Scientist: How can a small helical binder grip a surface that mixes greasy, aromatic and charged side chains? That is the problem on a DUF3060 domain-containing protein from Mycobacterium, where the site spans several strands and a short helix.

The target sequence is MHWRTVAGSLATCVVTIAVTPAAPSPAAHAKNGDTHVIGEGIQQTLDCNDATLVVNGTRNYVNALGNCWAVTVMGSGNTIIADSVTHDITVYGYDETVFFHNGAPVLWDRGRELGMVNRLQQVPA

The starting binder, 64 residues long, is QYLSDEEREKVYNEYKAKIKKLGDTKMAKIALIIIDDFYKDPEKFNKGFRENQEILYQAAKKEA

Modelled complex:
């Protein structure tokens, strides 16, 4: 009898474990270090400090050190280089570039739905 | 900079209406997607909620 492969139906275990381990409870969202880069042509190096980096504007360049829980980019022509991203990289707008060295974030290109072109990818450190 | 749920809803409704008045351009469409995403996830997008909506509105208005 060979039901042992059926008992290895890891999908059930994976599904239960997949309950958003990266989703913080309201109490766990006590990190007040979320960083907003808002403007045009800003060049900045910052530490994400396990929080969300939000970039909104035009032709900004951000070197995000440490770990970002998430990276969210709006506007156009922005470039973000992140050391590590844990949860997600979400890009709206067009001509955005987000490179990250480490992590396994969900990559969401919401500009693509409107025919906008963005570049989200992991690159060597 | 953090808003209550009530304040978030007022800001959301304010800017949704303002952006809709700009017409049906790509920039207005993407701005509406963004404000809906931001509104639905207060654990991720509460700090600076109003400031980000204002920037989105001004960007869409510039294109209108």

Colleague: Every structure and binding outcome here is computed, and none is measured. Each trial makes replacements in the parent, the best binder so far, and is compared with it.

Scientist: The first trial puts glycine in place of Asp37, in the binder's second helix. The aspartate hydrogen-bonds to and rests against the target's Tyr92, and forms a salt bridge with its Arg110. What happens to complex formation?

Colleague: It is predicted to be disfavoured, so the parent stays. No reliable pose emerges. Glycine gives up both polar interactions and may also loosen the helix.

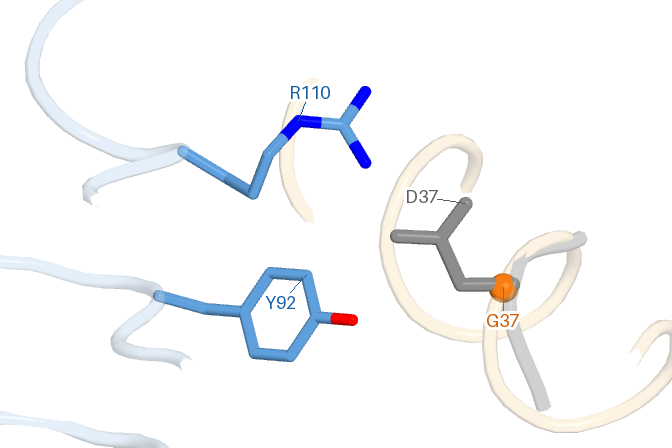
Glycine in place of Asp37, overlaid on the parent's pose by the target's Tyr92 and Arg110, with old side chains gray, new ones orange and target residues blue. These views use one predicted model apiece and draw its polar contacts as dashes; a bond that most other predictions lack is treated as absent in the text.

Scientist: Give me a call on isoleucine in place of Lys44. This loop lysine lies against the target's Trp69 and pairs with its Asp88.

Colleague: Cut; predicted binding worsens, and the binder's placement becomes uncertain. Isoleucine is greasy but uncharged, so the loss of the salt bridge may be responsible.

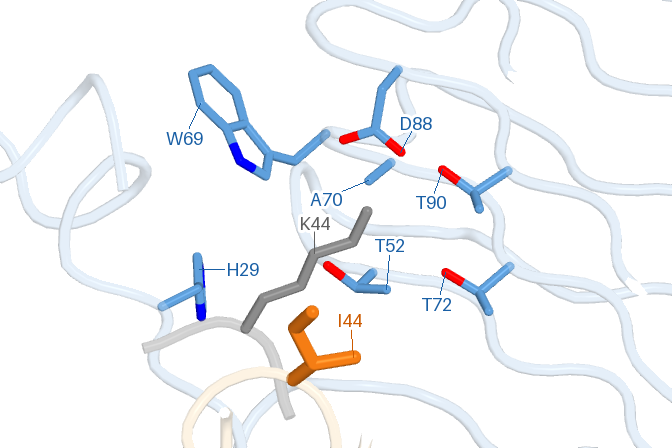
Isoleucine in place of Lys44, near the target's Trp69, Thr72 and Asp88.

Scientist: Take leucine in place of Asp37, phenylalanine in place of Glu43 and arginine in place of Lys47. Asp37 holds the target's Tyr92 and Arg110, Glu43 has no steady contact, and Lys47 hydrogen-bonds to the target's Asp34 backbone and, through its own backbone, to His36. Is stronger binding likely?

Colleague: No, the prediction is weaker binding, without a trustworthy pose. Losing the carboxylate again is a plausible cause, though the replacements cannot be separated.

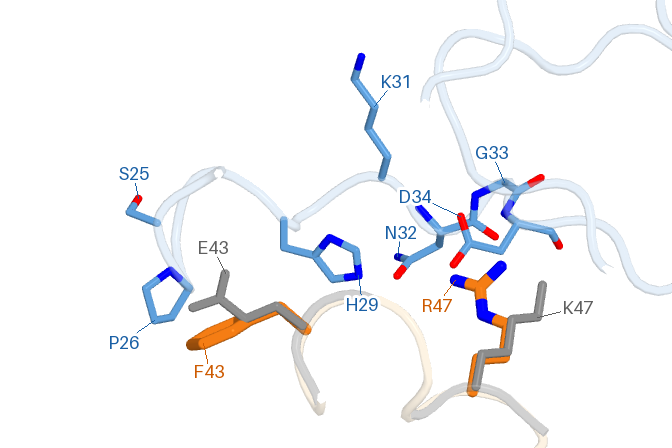
Arginine in place of Lys47 and phenylalanine in place of Glu43, overlaid on the parent's pose near the target's Lys31, Asn32 and Asp34.

Scientist: Which way does binding move with methionine in place of Gly48, a loop residue with no lasting target contact?

Colleague: Upward, in the prediction, and this becomes the parent. Met48 reaches the target's Val54, and the pose shifts, bringing the binder's Lys26 and Ile30 against the target's Met116. A long side chain probably covers strand surface that glycine leaves bare.

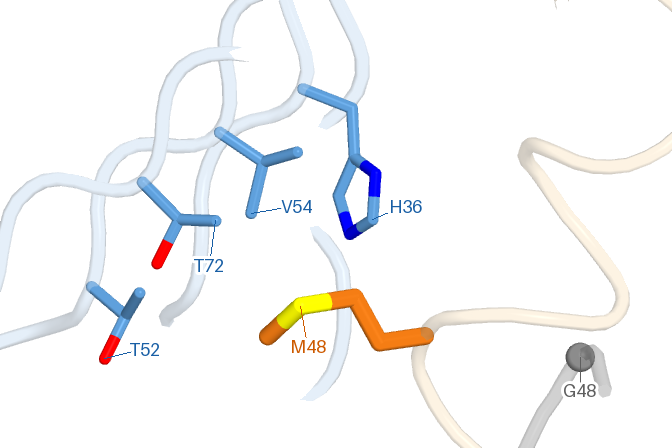
Methionine in place of Gly48 near the target's His36 and Val54, with the old binder overlaid on the new pose.

Scientist: Next come threonine in place of Ile34, tyrosine in place of Phe45 and glycine in place of Met48. Ile34 touches the target's Met74 and Tyr92, Met48 touches its Val54, and Phe45 currently has no steady partner. Stronger or weaker?

Colleague: Predicted to be much weaker, with no dependable pose, so the parent stands. Undoing the methionine gain probably contributes, but this says little about the other replacements individually.

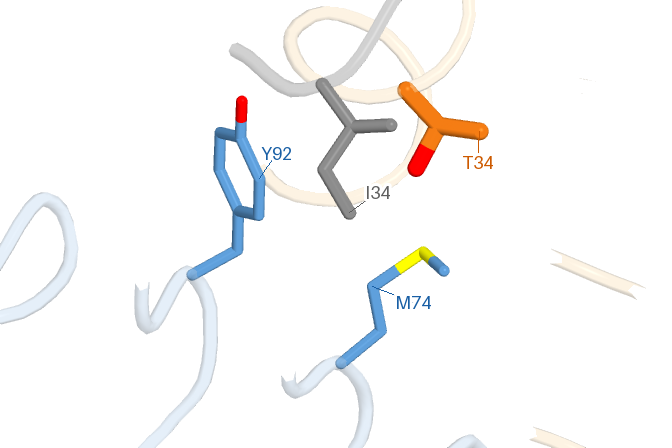
Threonine in place of Ile34, overlaid on the parent's pose beside the target's Met74 and Tyr92.

Scientist: Classify isoleucine in place of Asn52, in the third helix. The asparagine hydrogen-bonds to the target's Asn56 and leans on that residue and Met74.

Colleague: Detrimental to predicted affinity, so it is dropped. Ile52 finds no stable contact. The pose shifts, the binder's Glu51 takes over at the target's Asn56, and the binder's Leu56 leaves the target's Met74. The amide seems to help position this helix.

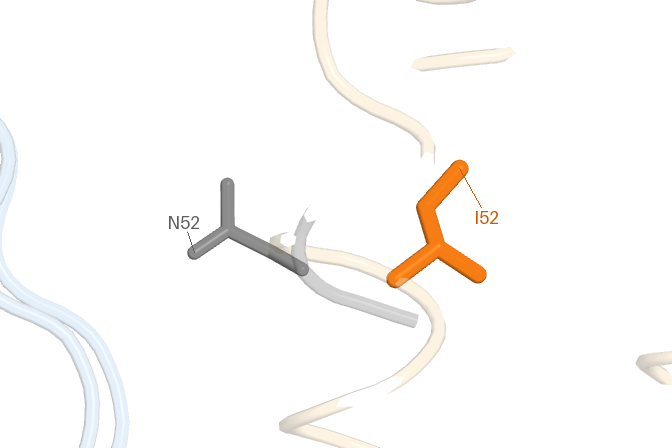
Isoleucine in place of Asn52, with the old binder overlaid on the new pose and no target residue close enough to draw.

Scientist: Consider threonine in place of Ile34, lysine in place of Arg50 and valine in place of Ile55. Ile34 meets the target's Met74 and Tyr92, Ile55 meets its Ile38 and Asn56, and Arg50 has no regular partner. How does complex formation respond?

Colleague: It is predicted to be favoured, and all three carry forward. Thr34 keeps the same neighbours, Lys50 stays free, and Val55 retains only the target's Asn56. The binder's Phe38 gains the target's Met74 while other contacts come and go. The contacts don't clearly explain the gain.

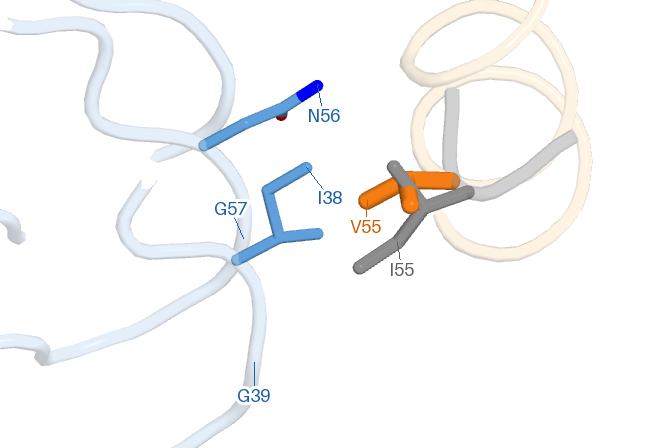
Valine in place of Ile55, beside the target's Ile38 and Asn56.

Scientist: Keep or cut tryptophan in place of Lys44, serine in place of Leu56 and asparagine in place of Lys62? In this parent, only Leu56 among them has a steady contact, with the target's Met74.

Colleague: Cut; predicted binding worsens sharply, and the pose is unresolved. Serine probably covers methionine poorly, but the charge at position 44 also disappears, so the blame is uncertain.

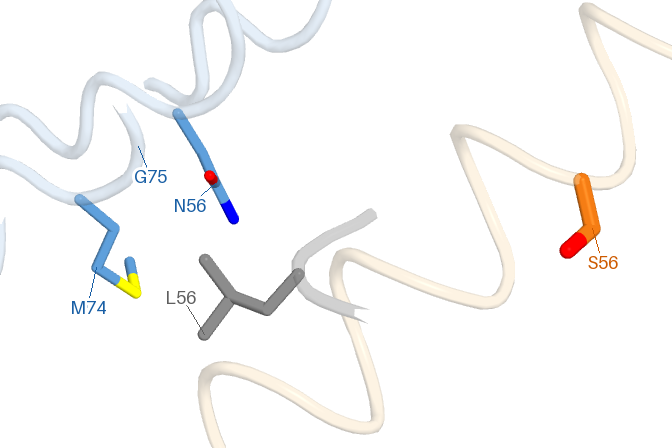
Serine in place of Leu56, overlaid on the parent's pose near the target's Asn56 and Met74.

Scientist: What about leucine in place of Ile35, methionine in place of Gln53 and isoleucine in place of Val55? Only Val55 consistently touches the target, at Asn56. Is this likely to strengthen binding?

Colleague: Yes, the prediction says so, making this the parent. Ile55 regains the target's Ile38, while Leu35 and Met53 make no steady contact, and the binder's Phe38 loses the target's Met74. Isoleucine's longer reach may help, though the others could act through the binder's fold.

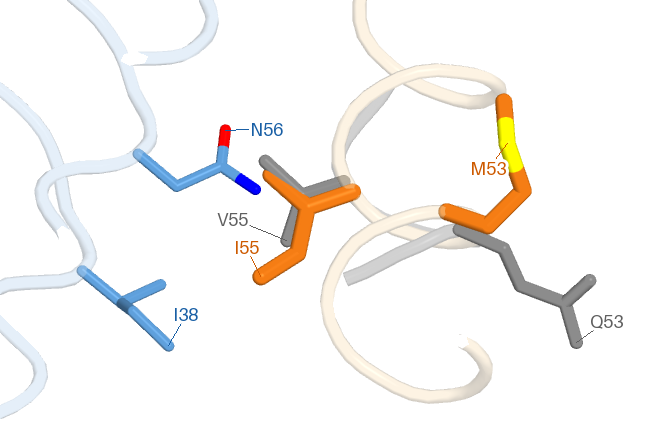
Isoleucine in place of Val55 and methionine in place of Gln53 near the target's Ile38 and Asn56, with the old binder overlaid on the new pose.

Scientist: Now tryptophan in place of Arg8, tyrosine in place of Lys29 and tyrosine in place of Asp37. Arg8 has no regular contact, Lys29 rests on the target's Met116, and Asp37 holds its Tyr92 and Arg110. Which direction does binding go?

Colleague: Steeply downward in the prediction, so the parent remains. In a shifted pose, Trp8 grazes the target's Arg4 and Tyr29 lies on its Leu114. Tyr37 still touches the target's Tyr92 and Arg110, but without the hydrogen bond or salt bridge. Aromatic packing may be a poor substitute, though this trial doesn't isolate it.

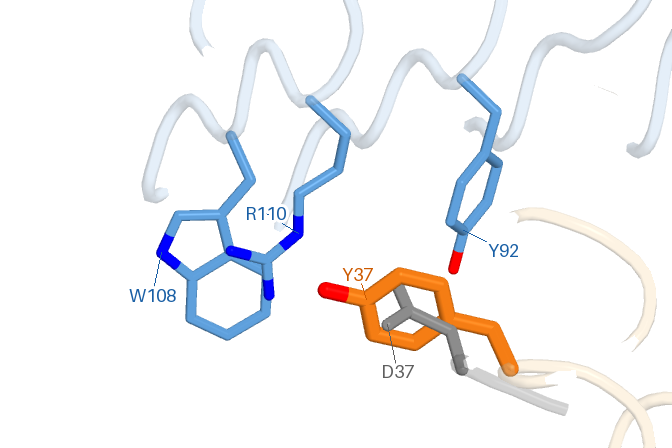
Tyrosine in place of Asp37, among the target's Tyr92, Trp108 and Arg110.

Scientist: Try lysine in place of Ile30, lysine in place of Ile33 and phenylalanine in place of Tyr39. Ile30 nestles among the target's Tyr92, Gly93, Leu114 and Met116, Ile33 meets its Arg110 and Leu114, and Tyr39 has no steady partner. Does this strengthen or weaken binding?

Colleague: It is predicted to weaken it greatly, and is discarded. The binder adopts a different pose, with Lys30 against the target's Glu113 and neither Lys33 nor Phe39 engaged. Positive charges probably sit badly on a greasy patch bordered by arginine.

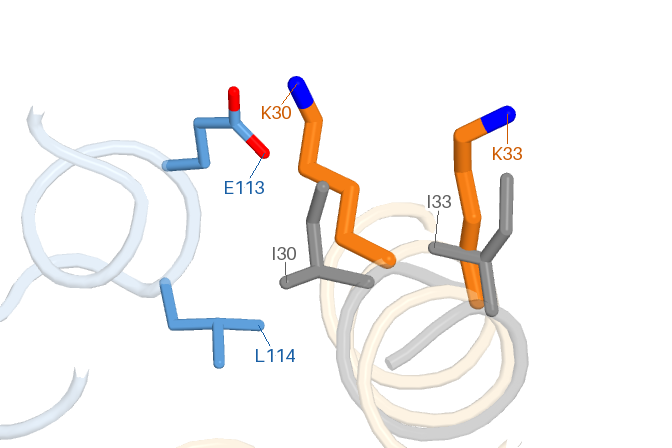
Lysines in place of Ile30 and Ile33 near the target's Glu113 and Leu114, with the old binder overlaid on the new pose.

Scientist: How would you classify tyrosine in place of Phe45 alone? This loop phenylalanine has no steady contact in the parent.

Colleague: Enhancing for predicted affinity, and it becomes the parent. Tyr45 lies against the target's Thr72 and hydrogen-bonds to it. The pose shifts, and the binder's Lys26 bonds to the target's Leu114 backbone. The added hydroxyl plausibly anchors the ring. Since Thr34 and Tyr45 both now belong to an improved binder, their earlier setback may owe more to the accompanying glycine.

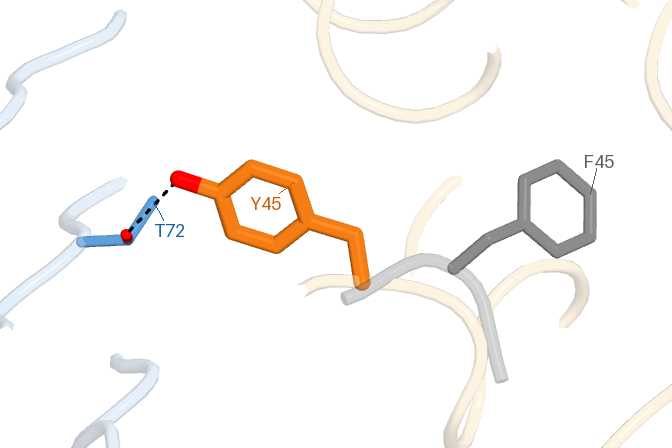
Tyrosine in place of Phe45 beside the target's Thr72, with the old binder overlaid on the new pose.

Scientist: Predict complex formation with tyrosine in place of Ile30, glutamate in place of Asp37 and phenylalanine in place of Leu56. On the target, Ile30 touches Tyr92, Arg110, Leu114 and Met116, Asp37 holds Tyr92 and Arg110, and the leucine covers Met74.

Colleague: It is predicted to be strongly disfavoured, with no credible pose, so nothing carries forward. Each replacement enlarges an interface side chain, which suggests crowding without identifying the culprit.

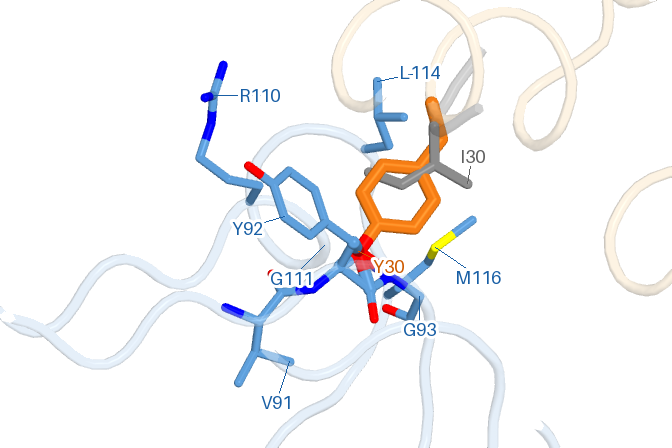
Tyrosine in place of Ile30, among the target's Tyr92, Arg110, Leu114 and Met116.

Scientist: Your call on glutamine in place of Tyr2, near the binder's amino terminus and without a steady target contact?

Colleague: Indifferent; predicted binding is about flat, and the parent stays. Gln2 is equally unengaged, which probably explains the lack of effect.

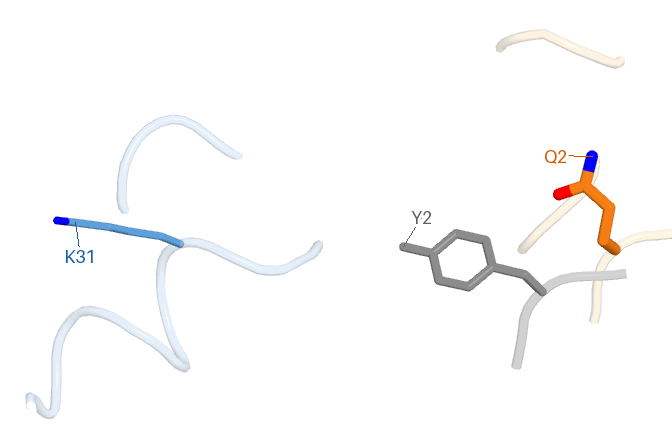
Glutamine in place of Tyr2, shown with the target's Lys31.

Scientist: Is glutamine in place of Met48 likely to strengthen binding? The methionine now lies on the target's His36 and Ile38.

Colleague: No, it is predicted to be roughly neutral, and methionine is retained. Gln48 keeps the target's His36 but loses its Ile38. Reach may therefore matter more here than greasiness.

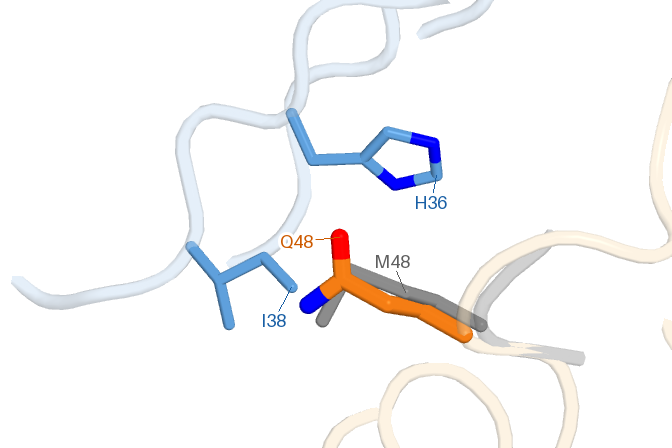
Glutamine in place of Met48, next to the target's His36 and Ile38.

Scientist: Where does binding move with only tyrosine in place of Ile30, which sits among the target's Tyr92, Arg110, Leu114 and Met116?

Colleague: Far downward, as modelled, leaving the parent unchanged. The pose shifts, and Tyr30 hydrogen-bonds to the target's Gly75 backbone and touches its Tyr92 and Gly93, abandoning Arg110, Leu114 and Met116. A new hydrogen bond apparently cannot repay the lost fit. This replacement might also account for the earlier loss alongside glutamate and phenylalanine.

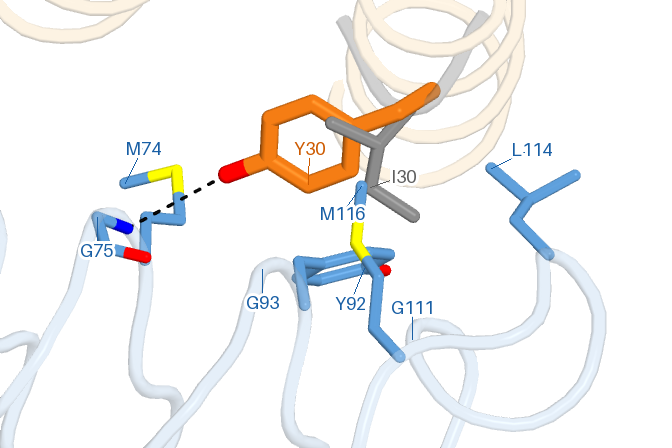
Tyrosine in place of Ile30, near the target's Gly75, Tyr92, Gly93 and Leu114.

Scientist: Which design is best overall?

Colleague: The current parent, carrying Thr34, Leu35, Tyr45, Met48, Lys50 and Met53. It is predicted to bind far better than the start, with a confidently modelled interface.

Its sequence is QYLSDEEREKVYNEYKAKIKKLGDTKMAKIALITLDDFYKDPEKYNKMFKENMEILYQAAKKEA

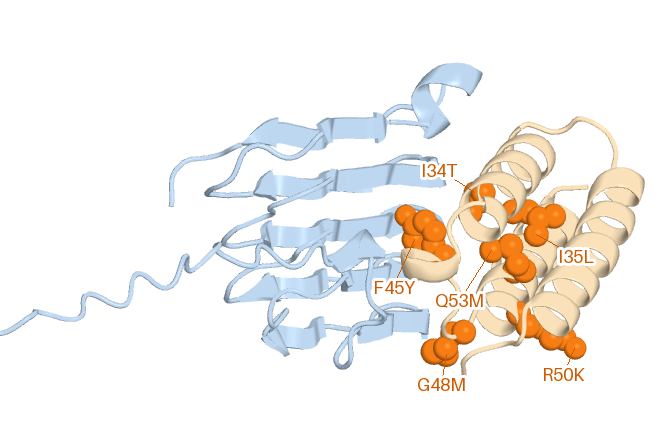
The final complex, with the target pale blue, the binder pale orange and side chains that differ from the start as orange spheres.

Scientist: So what does this target want from a binder?

Colleague: Along the binder's second helix, the predictions favour compact, greasy Ile30 against the target's Tyr92, Leu114 and Met116, with Ile33 alongside and Asp37 pairing with the target's Tyr92 and Arg110. The binder's Thr34, Phe38 and Leu56 surround the target's Met74.

In the loop, they favour Lys44 by the target's Asp88, Tyr45 bonding to its Thr72, and a long side chain at position 48 reaching its His36. In the third helix, they favour polar Asn52 at the target's Asn56, with Ile55 probably useful against its Ile38.

They argue against tyrosine at binder position 30, glycine at 37 or 48, and isoleucine at 44 or 52. Less certainly, since these come only in combinations, they discourage lysines at 30 and 33 and other substitutes for Asp37.